Student: The target is a metallo-beta-lactamase domain-containing protein, with this sequence: MHDAEKCLGYTFEYEGKKLSYASDVGCVNNIIKENLKNSDVIVLESNYDYNMLMTGPYHWELKNRVKGRNGHLSNAEASKLIGQVLNEKLKKIYLMHISKDNNTPELAYNSLYQILERENKSHLEIEIINEEGTEIYKI

The starting design is a 67-residue minibinder: SENIIIIKATGFDLEALKDFIKIAIKFLAEADGPIIVQFESDDDEKTEEVKEKVKKLVKEVKEELKN

Folding the sequences together gives this model.
């Protein structure tokens, strides 16, 4: 059944450092937020830009599936989540699962950067991961 | 000295966990010496089976990254 409220969240702790990962997030909840708190590194899905999805060529039904409960995080949703879990330990954020059809690395980066700038955290490093691993999109 | 890795999970998807471990080990590629993996989950019944799979995966990923 697709009504499960558990989102996938993983943490990796090594030598006093914490790396947190969240993906396949249909909705943001407190469990995911707790996973991401107090992290040195966060890896998070930032799948689509809302405007690109809504103005693009996808049929209306497919658009609803992408943004629906069983879909993916938008750039705005991912950026908001990161803003809610900022802390003094956080050094680096990776954004992943960038949709080729409904996103760009620049849109995902800029969405997060605006939140970080507003929170006086523009010093945080942002990296974009493509589908083939850790390839870096230079911005 | 020993390199202790603690992996905590809410929810479980082996494919997603594999992707996570690849990213995490890449950050630690400079770590030398033996790695001890401690796996913790909110589902005690699956923890031991998944723990063994995670240990094998960490070892495989580390070997792949040496090349």
């Amino acid at each position: 059944m697709h009504d499960a409220e558990k989102c996938l969240g993983y943490t990796f702790e090594y030598e006093g450092k914490k790396l947190s990962y969240a993906s396949d997030v249909g909705c943001v909840n407190n469990i995911i937020k707790e996973n991401l708190k107090n992290s040195d590194v966060i890896v998070l899905e930032s799948n689509y830009d809302y405007n690109m999805l809504m103005t693009g060529p996808y049929h209306w039904e497919l658009k609803n599936r992408v943004k629906g409960r069983n879909g993916h995080l938008s750039n705005a949703e991912a950026s908001k989540l990161i803003g809610q879990v900022l802390n003094e330990k956080l050094k680096k954020i990776y954004l992943m699962h960038i949709s080729k059809d409904n996103n760009t690395p620049e849109l995902a980066y800029n969405s997060l950067y605006q939140i970080l700038e507003r929170e006086n955290k523009s010093h945080l490093e942002i990296e974009i991961i493509n589908e083939e691993g850790t390839e870096i999109y230079k911005i | 000295s020993e390199n202790i890795i603690i992996i905590k999970a809410t929810g479980f998807d082996l494919e997603a966990l594999k992707d996570f471990i690849k990213i995490a080990i890449k950050f630690l590629a400079e770590a030398d010496g033996p790695i001890i993996v401690q796996f913790e989950s909110d589902d005690d019944e699956k923890t031991e089976e998944v723990k063994e799979k995670v240990k094998k995966l960490v070892k495989e990923v580390k070997e792949e990254l040496k090349n």

Where do they meet?

Tutor: Along an exposed strand edge of the target, from G9 to E13, where the binder's first strand pairs through backbone hydrogen bonds. Beside it, the binder's first helix covers a largely hydrophobic patch that includes the target's Y10, F12, L19, Y21, V41 and V43. All structures and binding effects here are computed estimates, with no experimental test behind them.

Student: The starting design is our reference. What does the swap I7E do in the binder's strand?

Tutor: Predicted affinity is lower. I7 rests against the target's F12, whereas with glutamate the binder finds no reliable placement. A charged group is probably a poor partner for that aromatic ring.

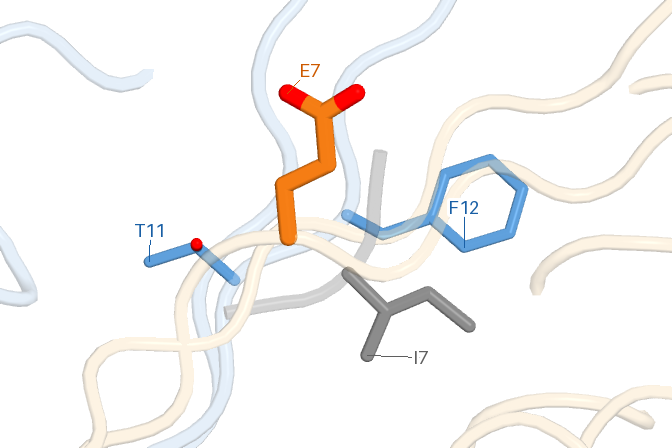
I7E laid onto the earlier pose near target T11 and F12, with the old side chain gray, the new one orange and target residues blue. The close-ups each come from a single predicted structure, whose polar contacts are dashed; the text goes by what most predictions agree on, which may be fewer bonds.

Student: What about A16W, in the binder's helix?

Tutor: Computed binding goes down. The alanine only grazes the target's L8, Y10 and Y21, and tryptophan leaves the binding arrangement uncertain. There may be too little room for so large a ring system.

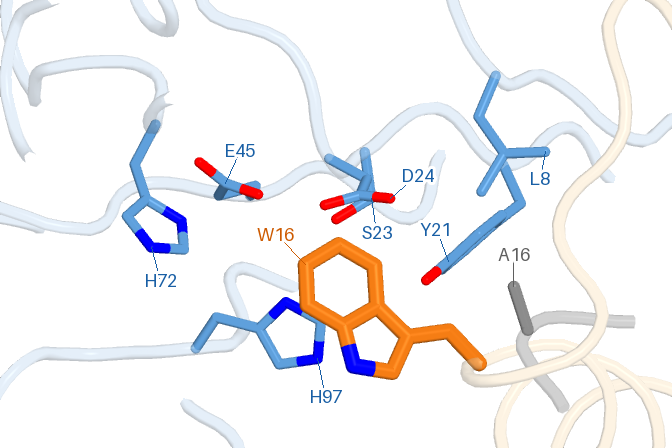
A16W among target residues including L8, Y21 and S23.

Student: And I6L, back on the strand?

Tutor: Predicted affinity is about the same, so the reference stays. Leucine keeps the backbone hydrogen bond to the target's E13 and adds some contact with that residue, while binder I23 reaches target I129. The backbone bond, which either residue can make, seems to be what counts here.

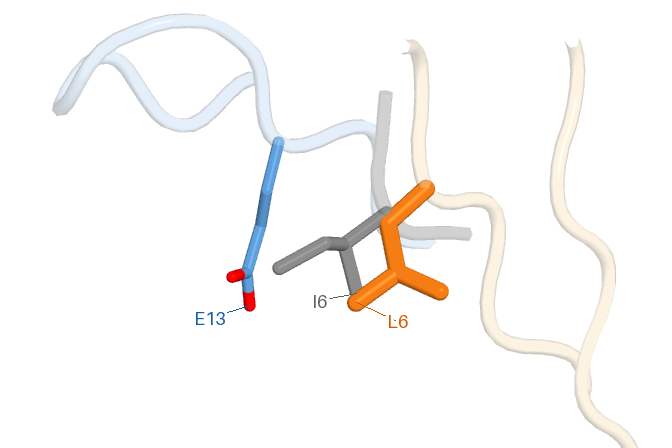
I6L beside target E13.

Student: How does T10E fare, at the strand's end?

Tutor: Computed binding holds level, though the pose shifts. T10 hydrogen-bonds to the backbone of target G9, whereas E10 pairs with target C7. The whole strand slides by two residues, so target E13 now pairs with binder I4 and target T11 with binder I6. The edge apparently accepts another register, but we keep the reference.

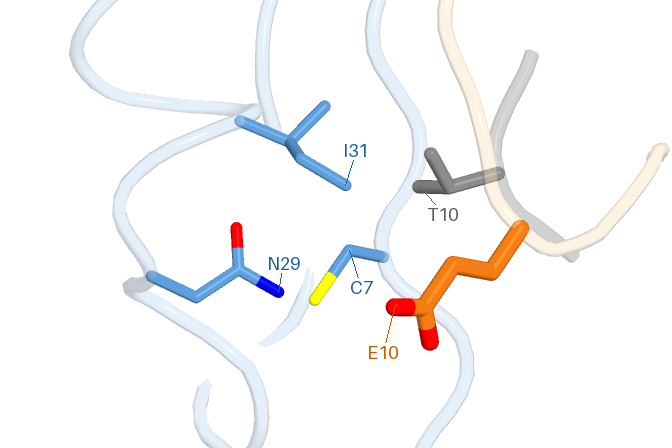
T10E near target C7, N29 and I31, with the old binder laid onto the new pose.

Student: What happens with A24R, in the helix?

Tutor: The modelled interface deteriorates. A24 sits against the target's F12, and the arginine variant has no dependable pose. A long, charged side chain likely fits badly where a methyl group meets a ring.

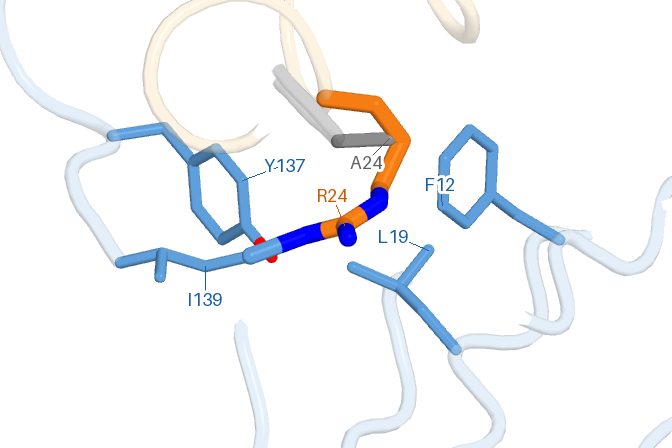
A24R with target F12, L19, Y137 and I139.

Student: F20Y adds just a hydroxyl to the helix. What follows?

Tutor: Predicted affinity is lower. F20 lies at the heart of the patch, touching the target's Y10, T11, F12, L19 and Y21. With tyrosine, the complex cannot be modelled with confidence, perhaps because a polar group is costly to bury there.

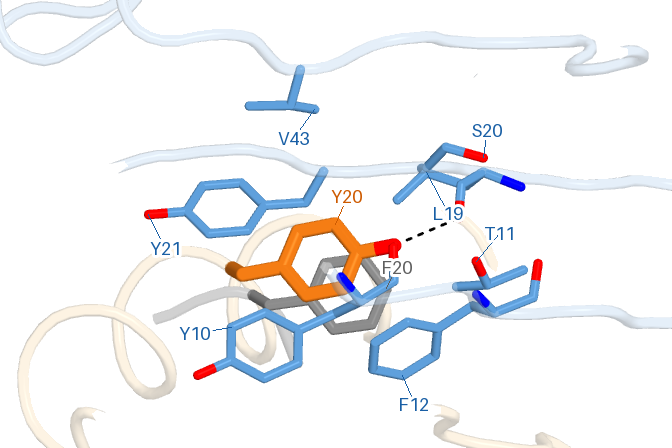
F20Y amid target residues including Y10, F12, L19 and Y21.

Student: What does I5M do on the strand?

Tutor: The modelled interface is essentially unchanged. Methionine leans on the target's F12 as isoleucine does, which suggests that either hydrophobic shape will serve. The reference keeps isoleucine.

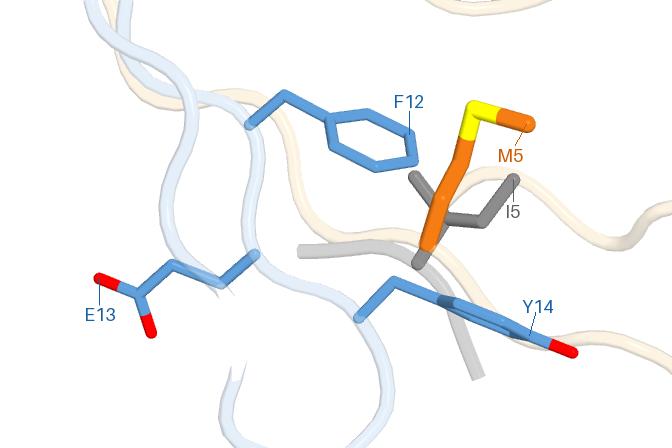
I5M beside target F12, E13 and Y14.

Student: And L17Y, in the helix?

Tutor: Computed binding goes down. L17 contacts the target's Y10, but the tyrosine variant settles into no trustworthy pose. That leaves no new contacts to inspect, so something about tyrosine's shape or polarity is only a guess at the cause.

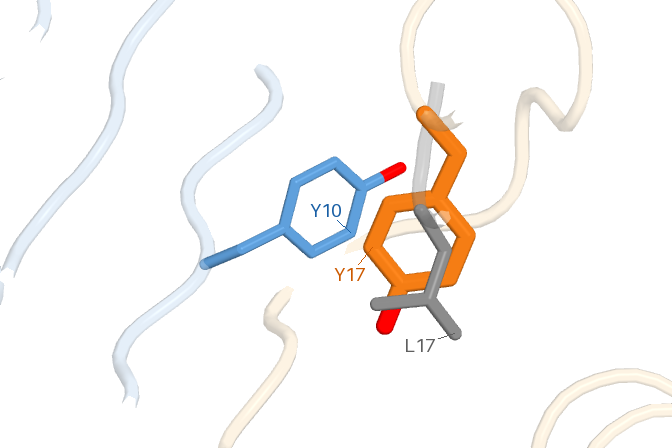
L17Y next to target Y10.

Student: What about L17F at the same position?

Tutor: Predicted affinity is much higher, and this becomes the reference. Phenylalanine keeps leucine's contact with the target's Y10, and farther along the helix, binder F27 gains contact with target F12. A broad, nonpolar ring plausibly fills the space beside Y10 better. Since tyrosine has that ring too, its hydroxyl now looks like the obstacle.

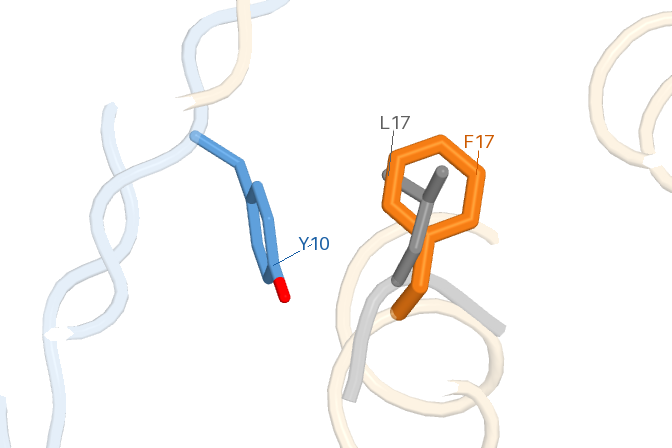
L17F next to target Y10.

Student: With F17 in place, how does F20Y do?

Tutor: The modelled interface deteriorates sharply. This time there is a pose to read: Y20 hydrogen-bonds to the backbone of target F12 and L19, but loses phenylalanine's contact with target T11. Binder F27 also loses target F12 and K17, although binder T10 and I21 pick up contacts. The new bonds apparently cannot repay the cost of burying the hydroxyl and disturbing the helix's fit.

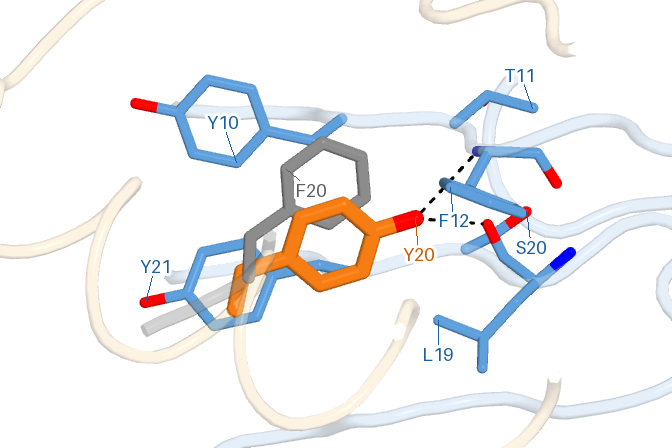
F20Y with target Y10, T11, F12, L19, S20 and Y21.

Student: What comes of T10I on the strand?

Tutor: Computed binding goes up, and the reference now carries both F17 and I10. In the F17 design, threonine pairs with the backbone of target G9 and touches target I31. Isoleucine keeps both and also presses against G9, while binder I21 gains contact with target F12. Both residues are beta-branched and suit a strand, but isoleucine probably makes the better neighbour for hydrophobic I31.

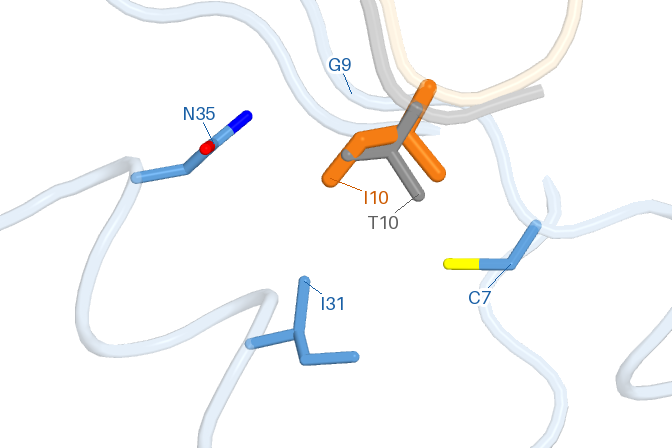
T10I near target C7, G9, I31 and N35.

Student: What does G33A do, in a binder loop?

Tutor: Predicted affinity is far lower. The glycine has no steady contact with the target, while alanine touches target Y14. However, binder N3 loses its hydrogen bond to Y14, and binder F27 loses target F12 and K17. The added methyl may push on Y14, or the loop may need a backbone shape that glycine adopts more easily.

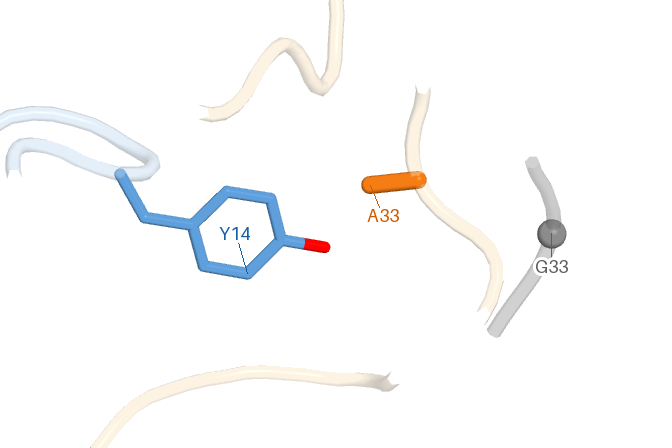
G33A near target Y14, with the old binder laid onto the new pose.

Student: And D13I, in the loop between the binder's strand and helix?

Tutor: Computed binding goes down steeply. D13 contacts the target's L8, and its backbone hydrogen-bonds to target Y10. With isoleucine, no convincing pose emerges. Aspartate often stabilizes turns and helix starts, so a branched hydrophobic residue may distort the loop that positions these contacts.

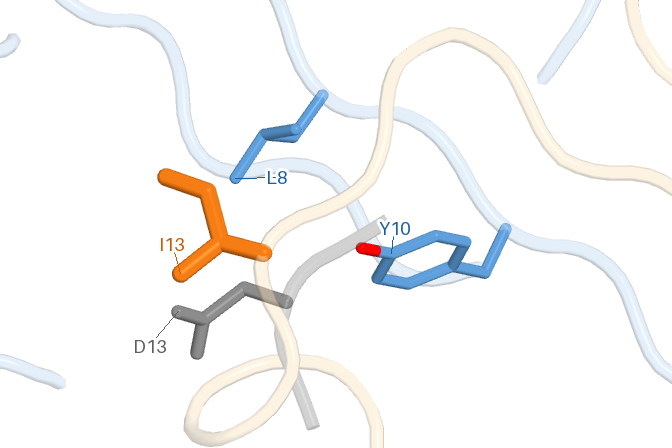
D13I beside target L8 and Y10.

Student: How does A24R fare against the current reference?

Tutor: The modelled interface deteriorates badly. Arginine touches the target's F12 and L19 just as alanine does, and binder K8 gains a salt bridge to target E13. Yet binder I21 and F27 lose target F12, and binder I23 loses target Y94. The long side chain seems to prop the helix away from the patch.

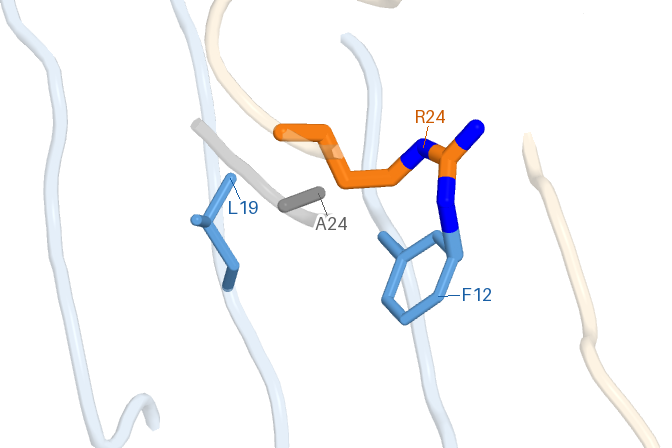
A24R against target F12 and L19.

Student: What about shortening a helix side chain with I23V?

Tutor: Predicted affinity hardly moves. I23 touches the target's L19, V43, Y94 and I129, and valine retains only V43 and Y94. Binder I21 loses target F12, while binder D19 gains contact with target M96 and a hydrogen bond to target H97. These changes may offset one another, and the reference stands.

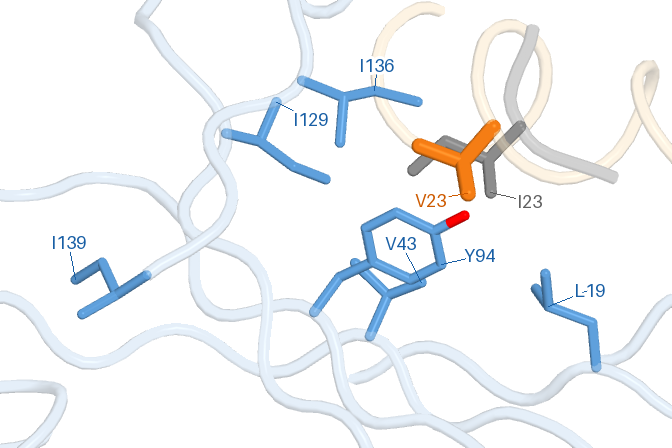
I23V among target residues including L19, V43, Y94 and I129.

Student: Does K26R, also in the helix, change anything?

Tutor: Computed binding stays about level, so the swap is not kept. Lysine merely brushes the target's I136. Arginine hydrogen-bonds to target Y94 and the backbone of I136, but also brings its positive charge near target K92. Repulsion could cancel the benefit, and exposed hydrogen bonds often add little anyway.

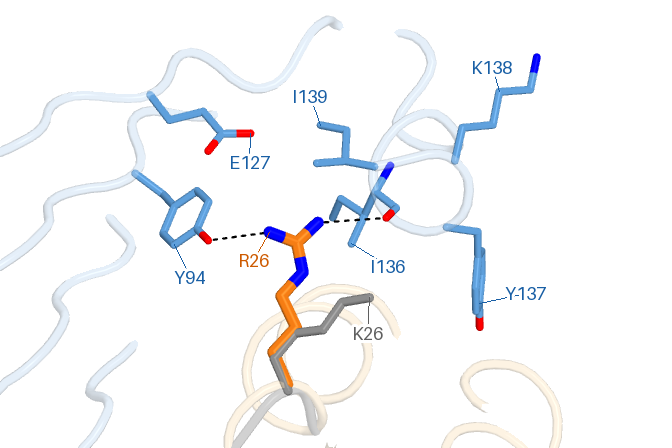
K26R near target residues including Y94, I136 and K138.

Student: And I4V, early in the strand?

Tutor: The modelled interface is much as before. Both residues make only glancing contact with the target's E13 and Y14, so there is presumably little to gain or lose. The reference keeps I4.

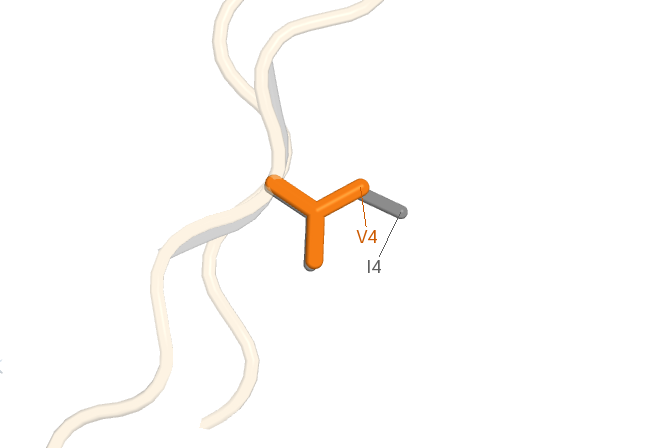
I4V, with no target residue close enough to be drawn.

Student: What does I23L do in the helix?

Tutor: Predicted affinity is again about the same, and isoleucine stays. Like valine, leucine holds on to the target's V43 and Y94 while giving up L19 and I129. This position appears tolerant of different aliphatic shapes.

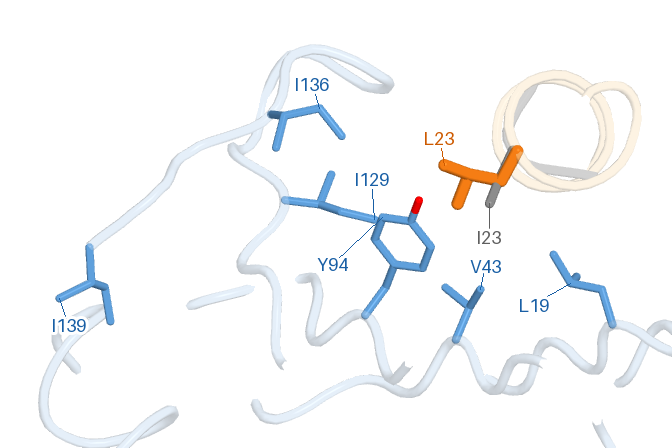
I23L among target residues including L19, V43, Y94 and I129.

Student: And L28T, farther along the helix?

Tutor: Computed binding shows no real change. Threonine preserves leucine's contacts with the target's F12 and Y14. Binder I25 gains target F12, while binder I5 loses target Y14. This edge of the patch seems to accept a smaller, partly polar residue, but the reference keeps leucine.

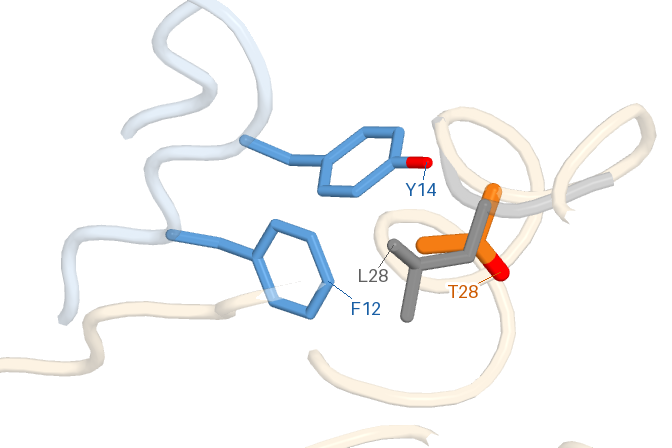
L28T beside target F12 and Y14.

Student: Which design comes out best overall?

Tutor: The one carrying L17F and T10I, with a confidently modelled interface and much higher predicted affinity than the start: SENIIIIKAIGFDLEAFKDFIKIAIKFLAEADGPIIVQFESDDDEKTEEVKEKVKKLVKEVKEELKN

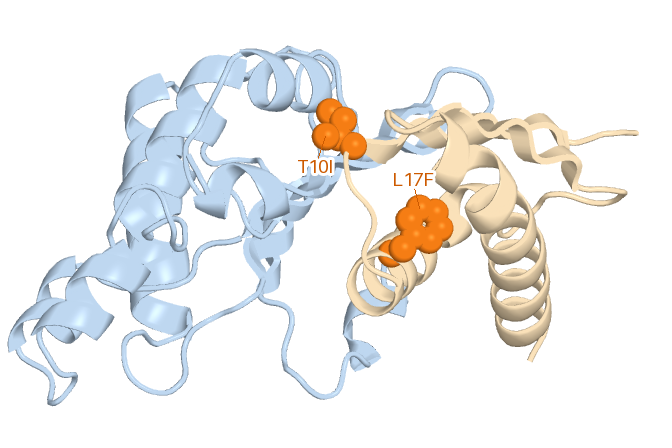
The whole final complex, with the target pale blue, the binder pale orange and the side chains that differ from the start as orange spheres.

Student: So what does this target want from a binder?

Tutor: The predictions favor a paired strand beside a closely seated, hydrophobic helix. Binder positions 6, 8 and 10 make backbone bonds to the target's E13, T11 and G9, with isoleucine preferred at 10, next to target I31. In the helix, they favor phenylalanine at 17 against target Y10 and at 20 in the centre of the patch. Target F12 is best met by nonpolar side chains, including binder I7, the small A24 and the ring of F27. The binder's loops fare best keeping D13 and G33.

Binder positions 4, 5, 6, 23, 26 and 28 tolerate the modest swaps tried, without predicted gain. The changes to avoid are glutamate at 7, arginine at 24, tryptophan at 16 and a ring hydroxyl at 17 or 20. In these models, an extra hydrogen bond or contact is a poor trade when it loosens the helix's fit around the target's F12.